The target is a DnaJ domain-containing protein from Desulfobacteraceae.

Target sequence: MLKSYLVLGLSLDATDQEIRKKYLQLVKAYSPEKTPETFKEITTAYESIKDQRSRAETELFSALKNMETSETLKSLAAYIKVKRRNPGLQELLNAIN

Starting antibody Fv, numbered sequentially along each chain: VH: QVQLQESGPGLVKPSETLSLTCTVSGFFVSSGNWHWVRQAPGKGLEWLGVIDDGGSTSYNTPFTSRLTISVDTSKNQFSLKLSSVTAADTAVYYCARDRGTYFDHWGQGTLVTVSS VL: EIVLTQSPDFQSVTPKEKVTITCRASQSVTLLLHWYQQKPDQSPKLLIKHADTLNSGIPSRFSGSGSGTDFTLTINSLEAEDAATYYCQQYIDEPQTFGQGTKLEIK

A model of the two together, with the target as the first chain:
């Protein structure tokens, strides 16, 4: 999110109109024929912040990624607690050996 | 699913004002960029203008003195008014949604005939 | 104002054949060039955005290429339902402009 504003040279309070206007200016200066890597970077940044829906989707995707990491850690912690509270399972596993 | 539908009189007399409304469903009109495009019978597409989510408008040069585009958020509509019409303004009028660099949804179009 | 010139204006085409339509801009539009299909008595439908990206739900027989001033729309195996008029559009500058159209008919 912040990286996209920096790539486009915009303040965080830029309106959708200002974002689009800046994007159109930048792609004229950094054309795909002459500077394909810069053009791609500018376009990726624009698509992530161009409107309220795109900004919301970008934030939601980041939040879901962070939540999946947190849920994984919580799942491991719960598994460890179950293992400690069920010593019979450990005794059963030992008996098999 | 976003849907756009034009409405208004199909016949307008010369020198009068052509007035059309585009009703938006499945999306808030206050959150979009909305265009009017017209097509004279047997001719190509002509961009008329846009109103953005901030209420700012931009009009194609020949229409700057005659064209007004506006939004009514309470009805979830945007509108076109074209004053001082002539037979040259006879066309199918389309409303369209802008996705930042392209138009992804169009209304069905409404024919407006300018005739005595 | 950016003028978009399409070629050809009209083409009569046999089903299953490859069709190529060109759009030439009077100045660079970068990749902000889109293709629309308009069937008789219907509104325009977005086919290709940003020169080469198929819009959702568009058959893979359609493709686009080009950047800057020269663009091409290709239909690799024409079907009867593809009989329509095709328009290119540039978004880089206002007023936004369309090409004059290319009408495809089935032989």
């Amino acid at each position: 999110m912040l990286k996209s504003y920096l790539v486009l040279g915009l303040s965080l309070d830029a309106t959708d109109q200002e974002i689009r206007k800046k994007y159109l200016q930048l792609v004229k200066a950094y054309s795909p024929e002459k500077t394909p890597e810069t053009f791609k970077e500018i376009t990726t940044a624009y698509e992530s912040i161009k409107d309220q829906r795109s900004r919301a989707e970008t934030e939601l995707f980041s939040a879901l990624k962070n939540m999946e990491t947190s849920e994984t850690l919580k799942s491991l912690a719960a598994y460890i607690k179950v293992k400690r509270r069920n010593p019979g399972l450990q005794e059963l596993l030992n008996a098999i050996n | 699913q976003v849907q756009l539908q034009e409405s208004g009189p199909g016949l307008v007399k010369p020198s009068e004002t052509l007035s059309l409304t585009c009703t938006v469903s499945g999306f808030f009109v206050s959150s979009g960029n909305w265009h009017w495009v017209r097509q004279a019978p047997g001719k190509g597409l002509e961009w008329l203008g846009v109103i953005d989510d901030g209420g700012s408008t931009s009009y194609n040069t020949p229409f700057t003195s005659r064209l007004t585009i506006s939004v009514d958020t309470s009805k979830n509509q945007f509108s076109l008014k074209l004053s001082s019409v002539t037979a040259a303004d006879t066309a199918v009028y389309y409303c369209a949604r802008d996705r930042g660099t392209y138009f992804d949804h169009w209304g069905q179009g409404t024919l407006v005939t300018v005739s005595s | 104002e950016i003028v978009l010139t399409q070629s050809p204006d009209f083409q009569s085409v046999t089903p299953k054949e490859k069709v190529t339509i060109t759009c030439r801009a009077s100045q660079s539009v970068t990749l902000l060039l889109h293709w629309y299909q308009q069937k008789p008595d219907q509104s325009p439908k977005l086919l290709i955005k940003h020169a080469d990206t198929l819009n959702s739900g568009i058959p893979s027989r359609f493709s686009g290429s080009g950047s800057g001033t020269d663009f091409t729309l290709t239909i690799n195996s024409l079907e009867a339902e593809d009989a329509a008029t095709y328009y290119c559009q540039q978004y880089i500058d206002e007023p936004q402009t369309f090409g004059q159209g290319t009408k495809l008919e089935i032989k």

All structures and changes in binding described here are computed predictions, not measurements.

## Round 1: D52E and Y91N

What happens with heavy-chain D52E in CDR-H2 and light-chain Y91N in CDR-L3?

Result: A large predicted loss. In the starting template, D52 rests against target Q17 and Y91 against target R20. The variant cannot be placed reliably on the target, and neither edit can be blamed alone.

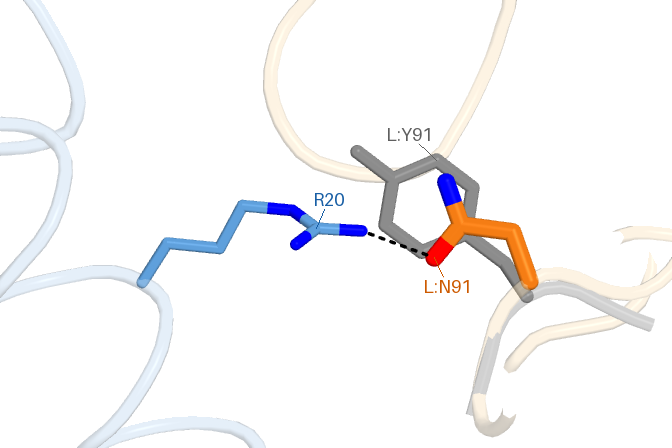
Light-chain Y91N beside target R20, with the old side chain gray, the new one orange and the target blue. Dashes in these pictures mark polar contacts in a single prediction; the text follows the consensus of the predictions, so the two can differ.

## Round 2: Y91Q

How does light-chain Y91Q fare alone?

Result: It is predicted to bind worse. Glutamine gives up the packing against target R20 and finds no lasting partner, suggesting that a flat aromatic ring suits that arginine better.

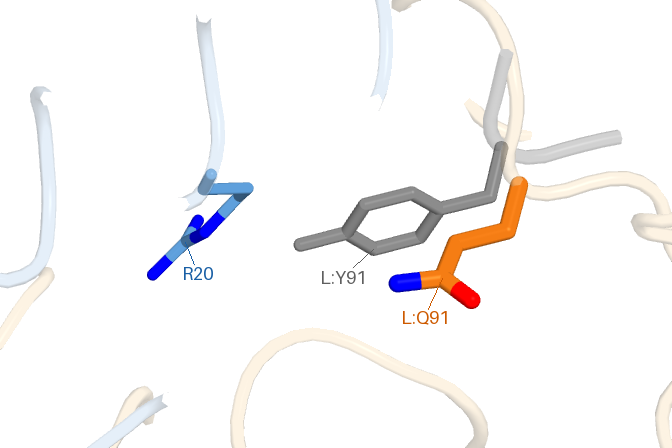
Light-chain Y91Q beside target R20.

## Round 3: D52R and L32M

What about heavy-chain D52R with light-chain L32M in CDR-L1?

Result: The pair comes out far behind in the prediction. The template's D52 lies against target Q17, while L32 grazes target Y23, L24 and V27. No dependable pose emerges to show whether the charge reversal or the methionine is responsible.

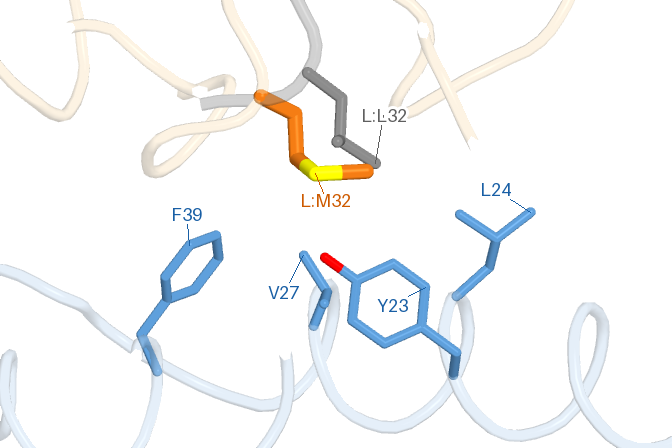
Light-chain L32M near target Y23, L24, V27 and F39.

## Round 4: D98E

What does heavy-chain D98E, a longer acid in CDR-H3, do?

Result: It is expected to reduce affinity. Aspartate hardly reaches target R20, whereas glutamate forms a salt bridge with it. That looks favorable, so the contacts do not explain the loss.

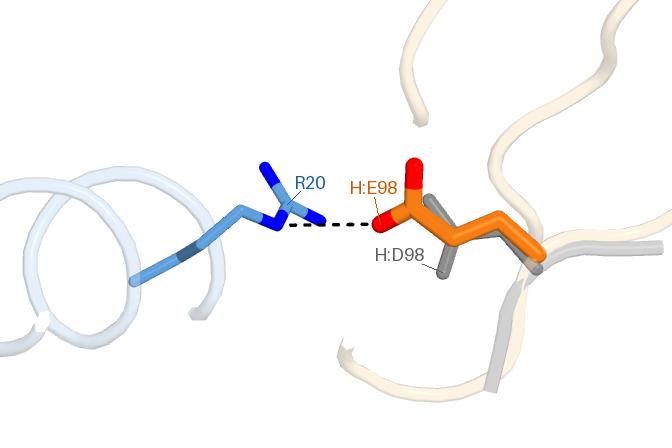
Heavy-chain D98E beside target R20.

## Round 5: D53S

How does removing a CDR-H2 charge with heavy-chain D53S play out?

Result: A predicted gain, and the edit enters the template. The aspartate sits near another acid, target D16, which serine only brushes. Relief of that repulsion is the likely benefit. Heavy-chain R99 also gains a hydrogen bond to target S54.

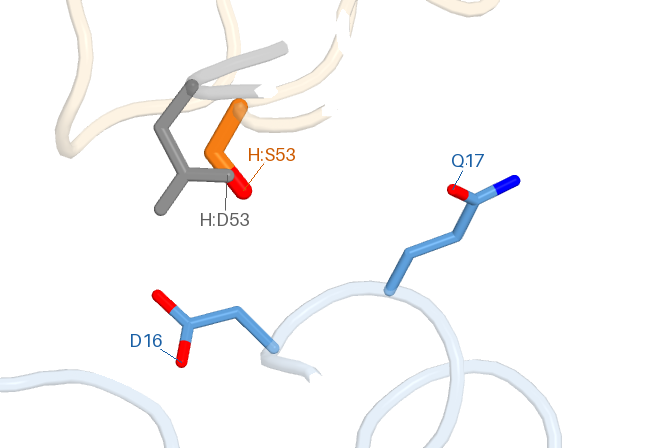
Heavy-chain D53S near target D16 and Q17.

## Round 6: L31Y and I92G

What follows from light-chain L31Y in CDR-L1 and I92G in CDR-L3?

Result: The variant is predicted to bind more weakly. In a shifted pose, Y31 keeps leucine's contact with target F39 and hydrogen-bonds to target Y23, but leaves target P32. Glycine has no side chain to replace isoleucine against target K28. Either loss of packing could matter.

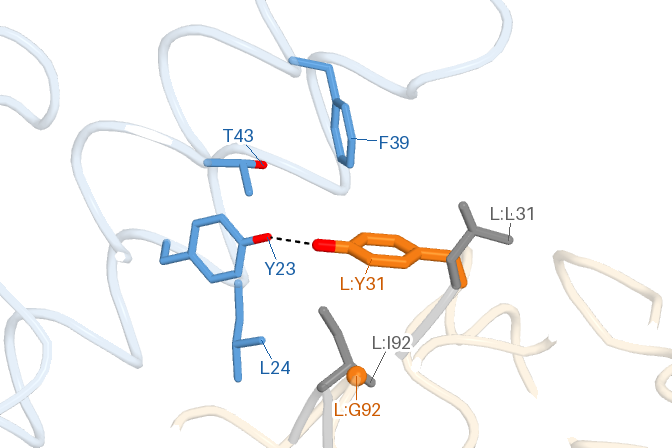
Light-chain L31Y and I92G near target Y23, L24, F39 and T43, with the old binder overlaid on the new pose.

## Round 7: N33D and L31M

Where does heavy-chain N33D in CDR-H1, paired with light-chain L31M, land?

Result: Predicted binding is about unchanged, so the template stays. D33 turns a hydrogen bond with target R20 into a salt bridge, and M31 covers target P32 and F39 as leucine does. Hydrogen bonds come and go elsewhere, perhaps evening things out.

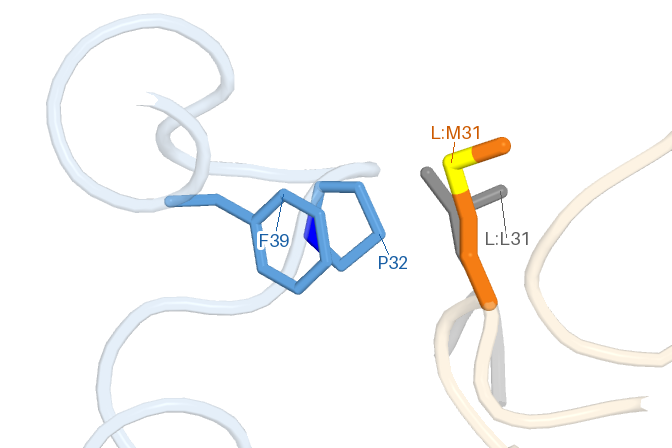
Light-chain L31M near target P32 and F39.

## Round 8: S56K and I92Y

How do heavy-chain S56K in CDR-H2 and light-chain I92Y fare together?

Result: They come out roughly level in the prediction and are not kept. Lysine drops serine's hydrogen bond to target Q17, while Y92 preserves packing on target K28 and adds a backbone hydrogen bond. The binder also shifts, and the gains and losses may cancel.

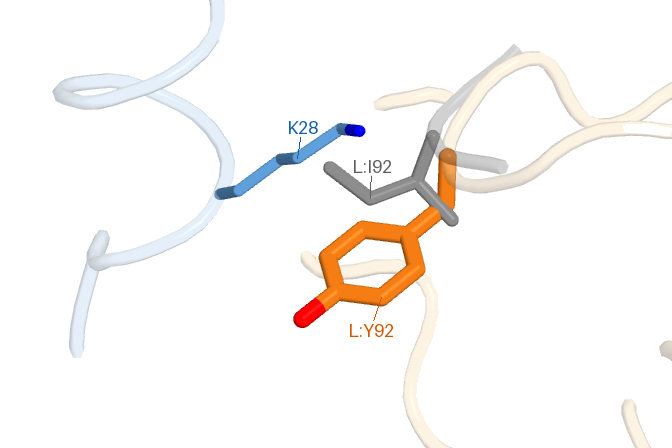
Light-chain I92Y beside target K28, with the old binder overlaid on the new pose.

## Round 9: R99F

What happens when heavy-chain R99F puts a ring in CDR-H3?

Result: It is predicted to bind far worse. Phenylalanine keeps the backbone hydrogen bond to target K50 and leans on target K50 and D51, but the pose moves. Losing arginine's salt bridge to target D51 and hydrogen bond to target S54 may be costly in this template.

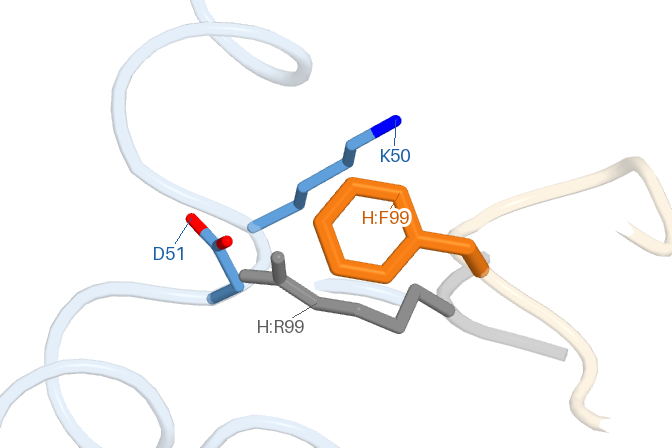
Heavy-chain R99F near target K50 and D51, with the old binder overlaid on the new pose.

## Round 10: Q96V

What does light-chain Q96V in CDR-L3 do?

Result: It is expected to enhance affinity and joins the template. Neither residue holds a stable contact with the target, so the effect is probably indirect. Heavy-chain G100 switches its backbone hydrogen bond from target Y46 to R20, heavy-chain S53 bonds to target Q17, and light-chain T30 reaches target F39.

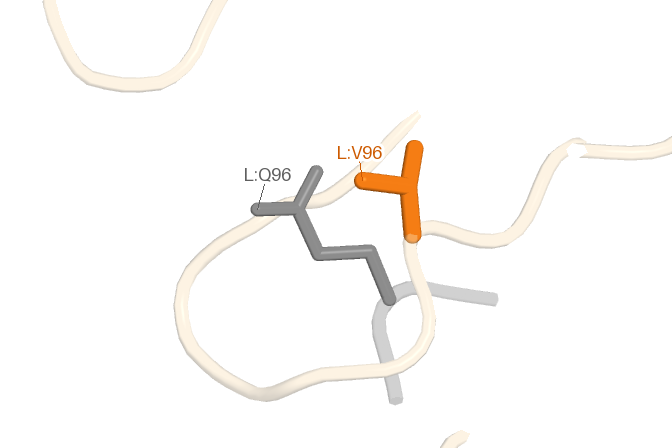
Light-chain Q96V, with no target residue near enough to draw.

## Round 11: N33D and Y102R

What if heavy-chain N33D accompanies heavy-chain Y102R in CDR-H3?

Result: A large predicted loss. Both positions go from glancing contacts to salt bridges, D33 with target R20 and R102 with target E47. However, R102 sits near the positive target K50, and heavy-chain R99, heavy-chain G100 and light-chain Y91 lose backbone hydrogen bonds. Those costs may outweigh the new charge pairs.

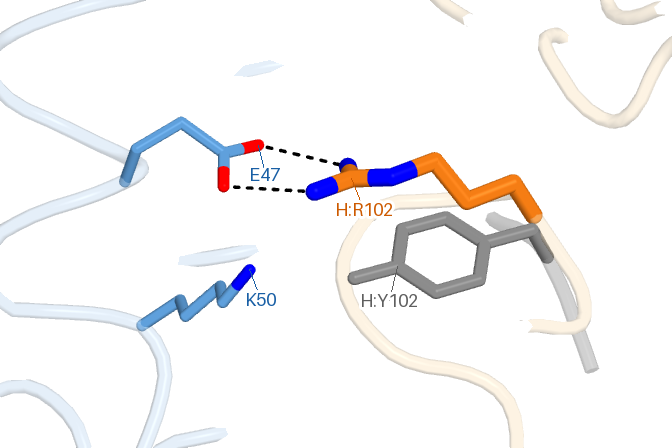
Heavy-chain Y102R near target E47 and K50.

## Round 12: G100Y and T30E

How do heavy-chain G100Y in CDR-H3 and light-chain T30E in CDR-L1 compare with the template?

Result: They fall far behind in the prediction. The template's G100 makes a backbone hydrogen bond with target R20, and T30 rests on target P32 and F39. A bulky ring may not fit, or an acid may suit that nonpolar patch poorly, but the variant's pose is too uncertain to tell.

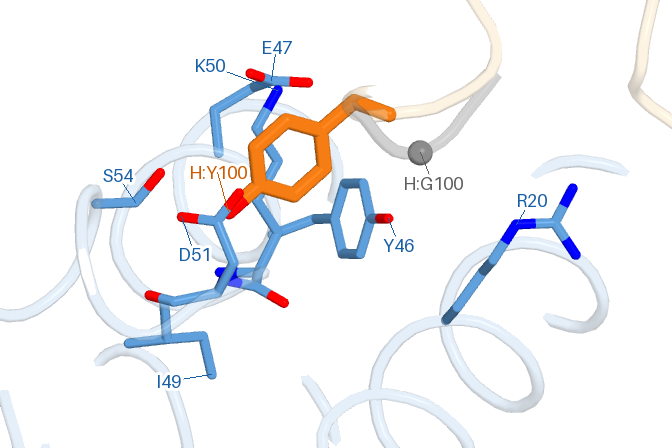
Heavy-chain G100Y overlaid on the earlier pose, near target residues including R20, Y46 and K50.

## Round 13: Y91N

What does light-chain Y91N do by itself?

Result: It is predicted to bind much more weakly. Y91 both packs against target R20 and makes a backbone hydrogen bond with it, whereas asparagine scarcely touches it. As in round 2, an amide seems a poor substitute for the ring.

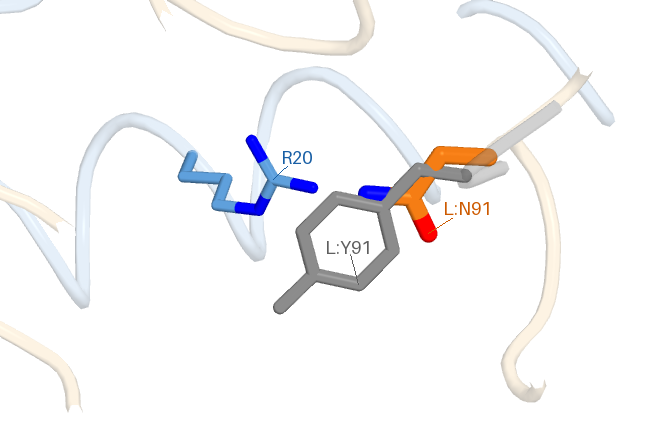
Light-chain Y91N beside target R20.

## Round 14: T30L

How does the larger, more hydrophobic side chain of light-chain T30L fare?

Result: It is expected to reduce affinity sharply. Leucine meets target V27 instead of P32 and F39. The binder shifts, and light-chain S67 and G68 lose their hydrogen bonds to target E33. Compact threonine may let this edge seat properly.

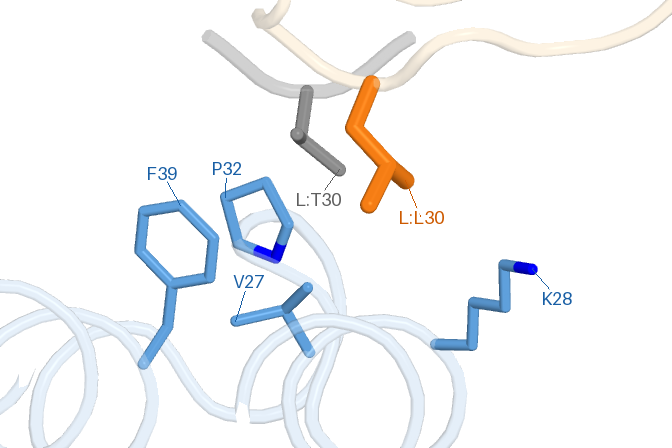
Light-chain T30L near target V27, K28, P32 and F39.

## Round 15: R99S

What comes of shortening a side chain with heavy-chain R99S?

Result: A predicted loss. Serine keeps the backbone hydrogen bond to target K50, adds another bond to it and removes a positive charge near target K50 and R53. That apparently does not repay the loss of arginine's links to target D51 and S54.

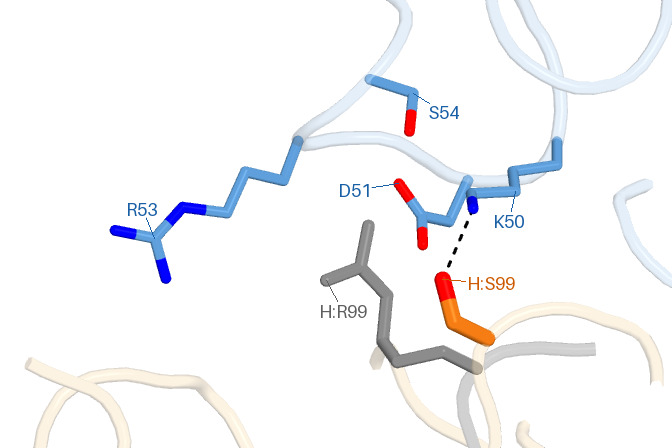
Heavy-chain R99S near target K50, D51, R53 and S54.

## Round 16: Y91W and I92Y

What about enlarging two neighbors with light-chain Y91W and I92Y?

Result: The pair is predicted to bind far worse. Packing on target R20 and K28 survives, and Y92 adds a backbone hydrogen bond to K28, but position 91 loses its own to R20 as the pose moves. Since I92Y is tolerated in round 8, tryptophan is the likelier cause, though it is not tested alone.

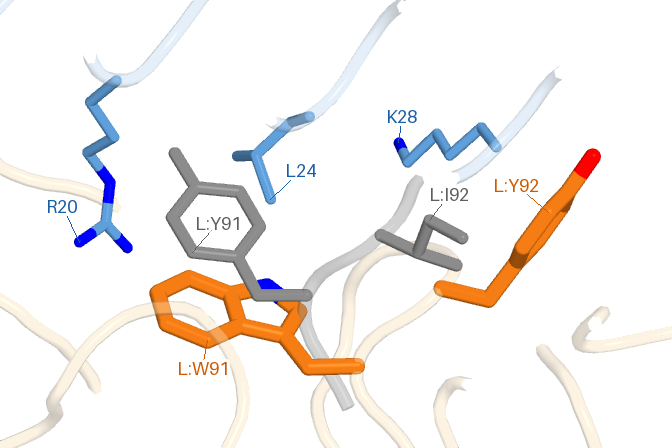
Light-chain Y91W and I92Y near target R20, L24 and K28.

## Round 17: D52L and I92E

Where do heavy-chain D52L and light-chain I92E lead?

Result: To a large predicted loss. They replace residues that lie against target Q17 and K28, respectively. Glutamate might in principle pair with that lysine, but no reliable pose is available to explain the outcome.

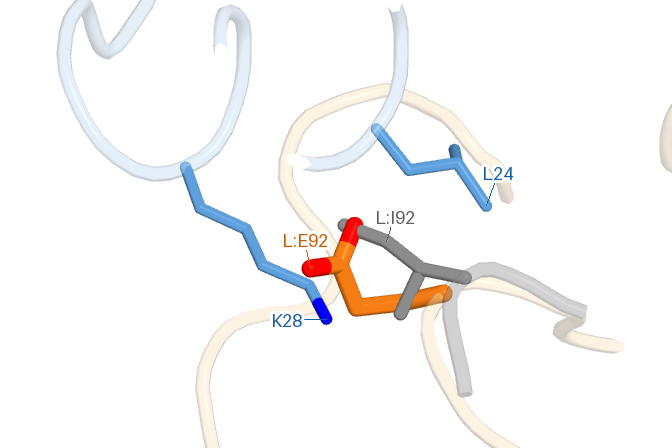
Light-chain I92E overlaid on the earlier pose, near target L24 and K28.

## Round 18: R99F and L31M

What happens when heavy-chain R99F is combined with light-chain L31M?

Result: The variant is predicted to bind more tightly and becomes the template. F99 gives up the salt bridge to target D51, but retains the backbone hydrogen bond to target K50 and packs against K50 and S54. M31 preserves contact with target P32 and F39. In CDR-H1, heavy-chain F27 settles on target S54 and E57, and heavy-chain F28 on target L60.

This broader packing may explain the gain, but neither edit earns sole credit. R99F comes out far behind in round 9, without light-chain Q96V or L31M, so its effect appears to depend on context.

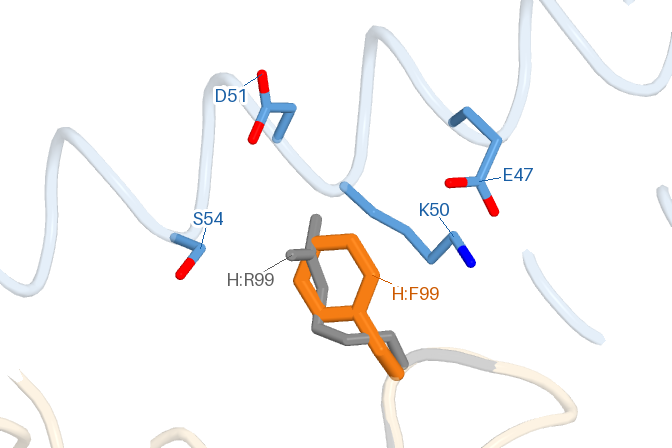
Heavy-chain R99F near target E47, K50, D51 and S54, with the old binder overlaid on the new pose.

## What the predictions favor

The best design, from round 18, carries heavy-chain D53S and R99F with light-chain L31M and Q96V. It is predicted to bind far better than the start, with a confidently modelled interface.

Final sequence: VH: QVQLQESGPGLVKPSETLSLTCTVSGFFVSSGNWHWVRQAPGKGLEWLGVIDSGGSTSYNTPFTSRLTISVDTSKNQFSLKLSSVTAADTAVYYCARDFGTYFDHWGQGTLVTVSS VL: EIVLTQSPDFQSVTPKEKVTITCRASQSVTMLLHWYQQKPDQSPKLLIKHADTLNSGIPSRFSGSGSGTDFTLTINSLEAEDAATYYCQQYIDEPVTFGQGTKLEIK

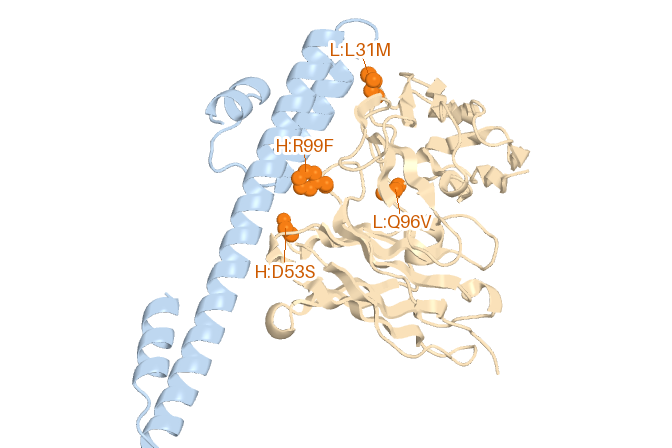
The final complex, with the target pale blue, the binder pale orange and side chains that differ from the start as orange spheres.

Around target R20, the predictions favor tyrosine at light-chain 91 and a backbone hydrogen bond from heavy-chain G100. Near target D16 and Q17, they favor neutral serine at heavy-chain 53. Heavy-chain D52 and G100 seem worth keeping, although both are replaced only in paired edits. Valine is preferred to glutamine at light-chain 96, despite making no steady contact.

Target P32 and F39 suit compact threonine at light-chain 30 and leucine or methionine at 31. Target K28 takes packing from light-chain I92 and a salt bridge from light-chain D93. The light-chain framework contributes too, with S67 and G68 bonding to target E33 and K49 pairing with target E47.

Along target K50 to L64, the predictions favor aromatic packing from heavy-chain F27, F28 and F99, the last only alongside light-chain V96 and M31. They argue against an acid beside target D16, amides at light-chain 91, leucine at light-chain 30, serine at heavy-chain 99, and adding salt bridges to target R20 on the assumption that they must help.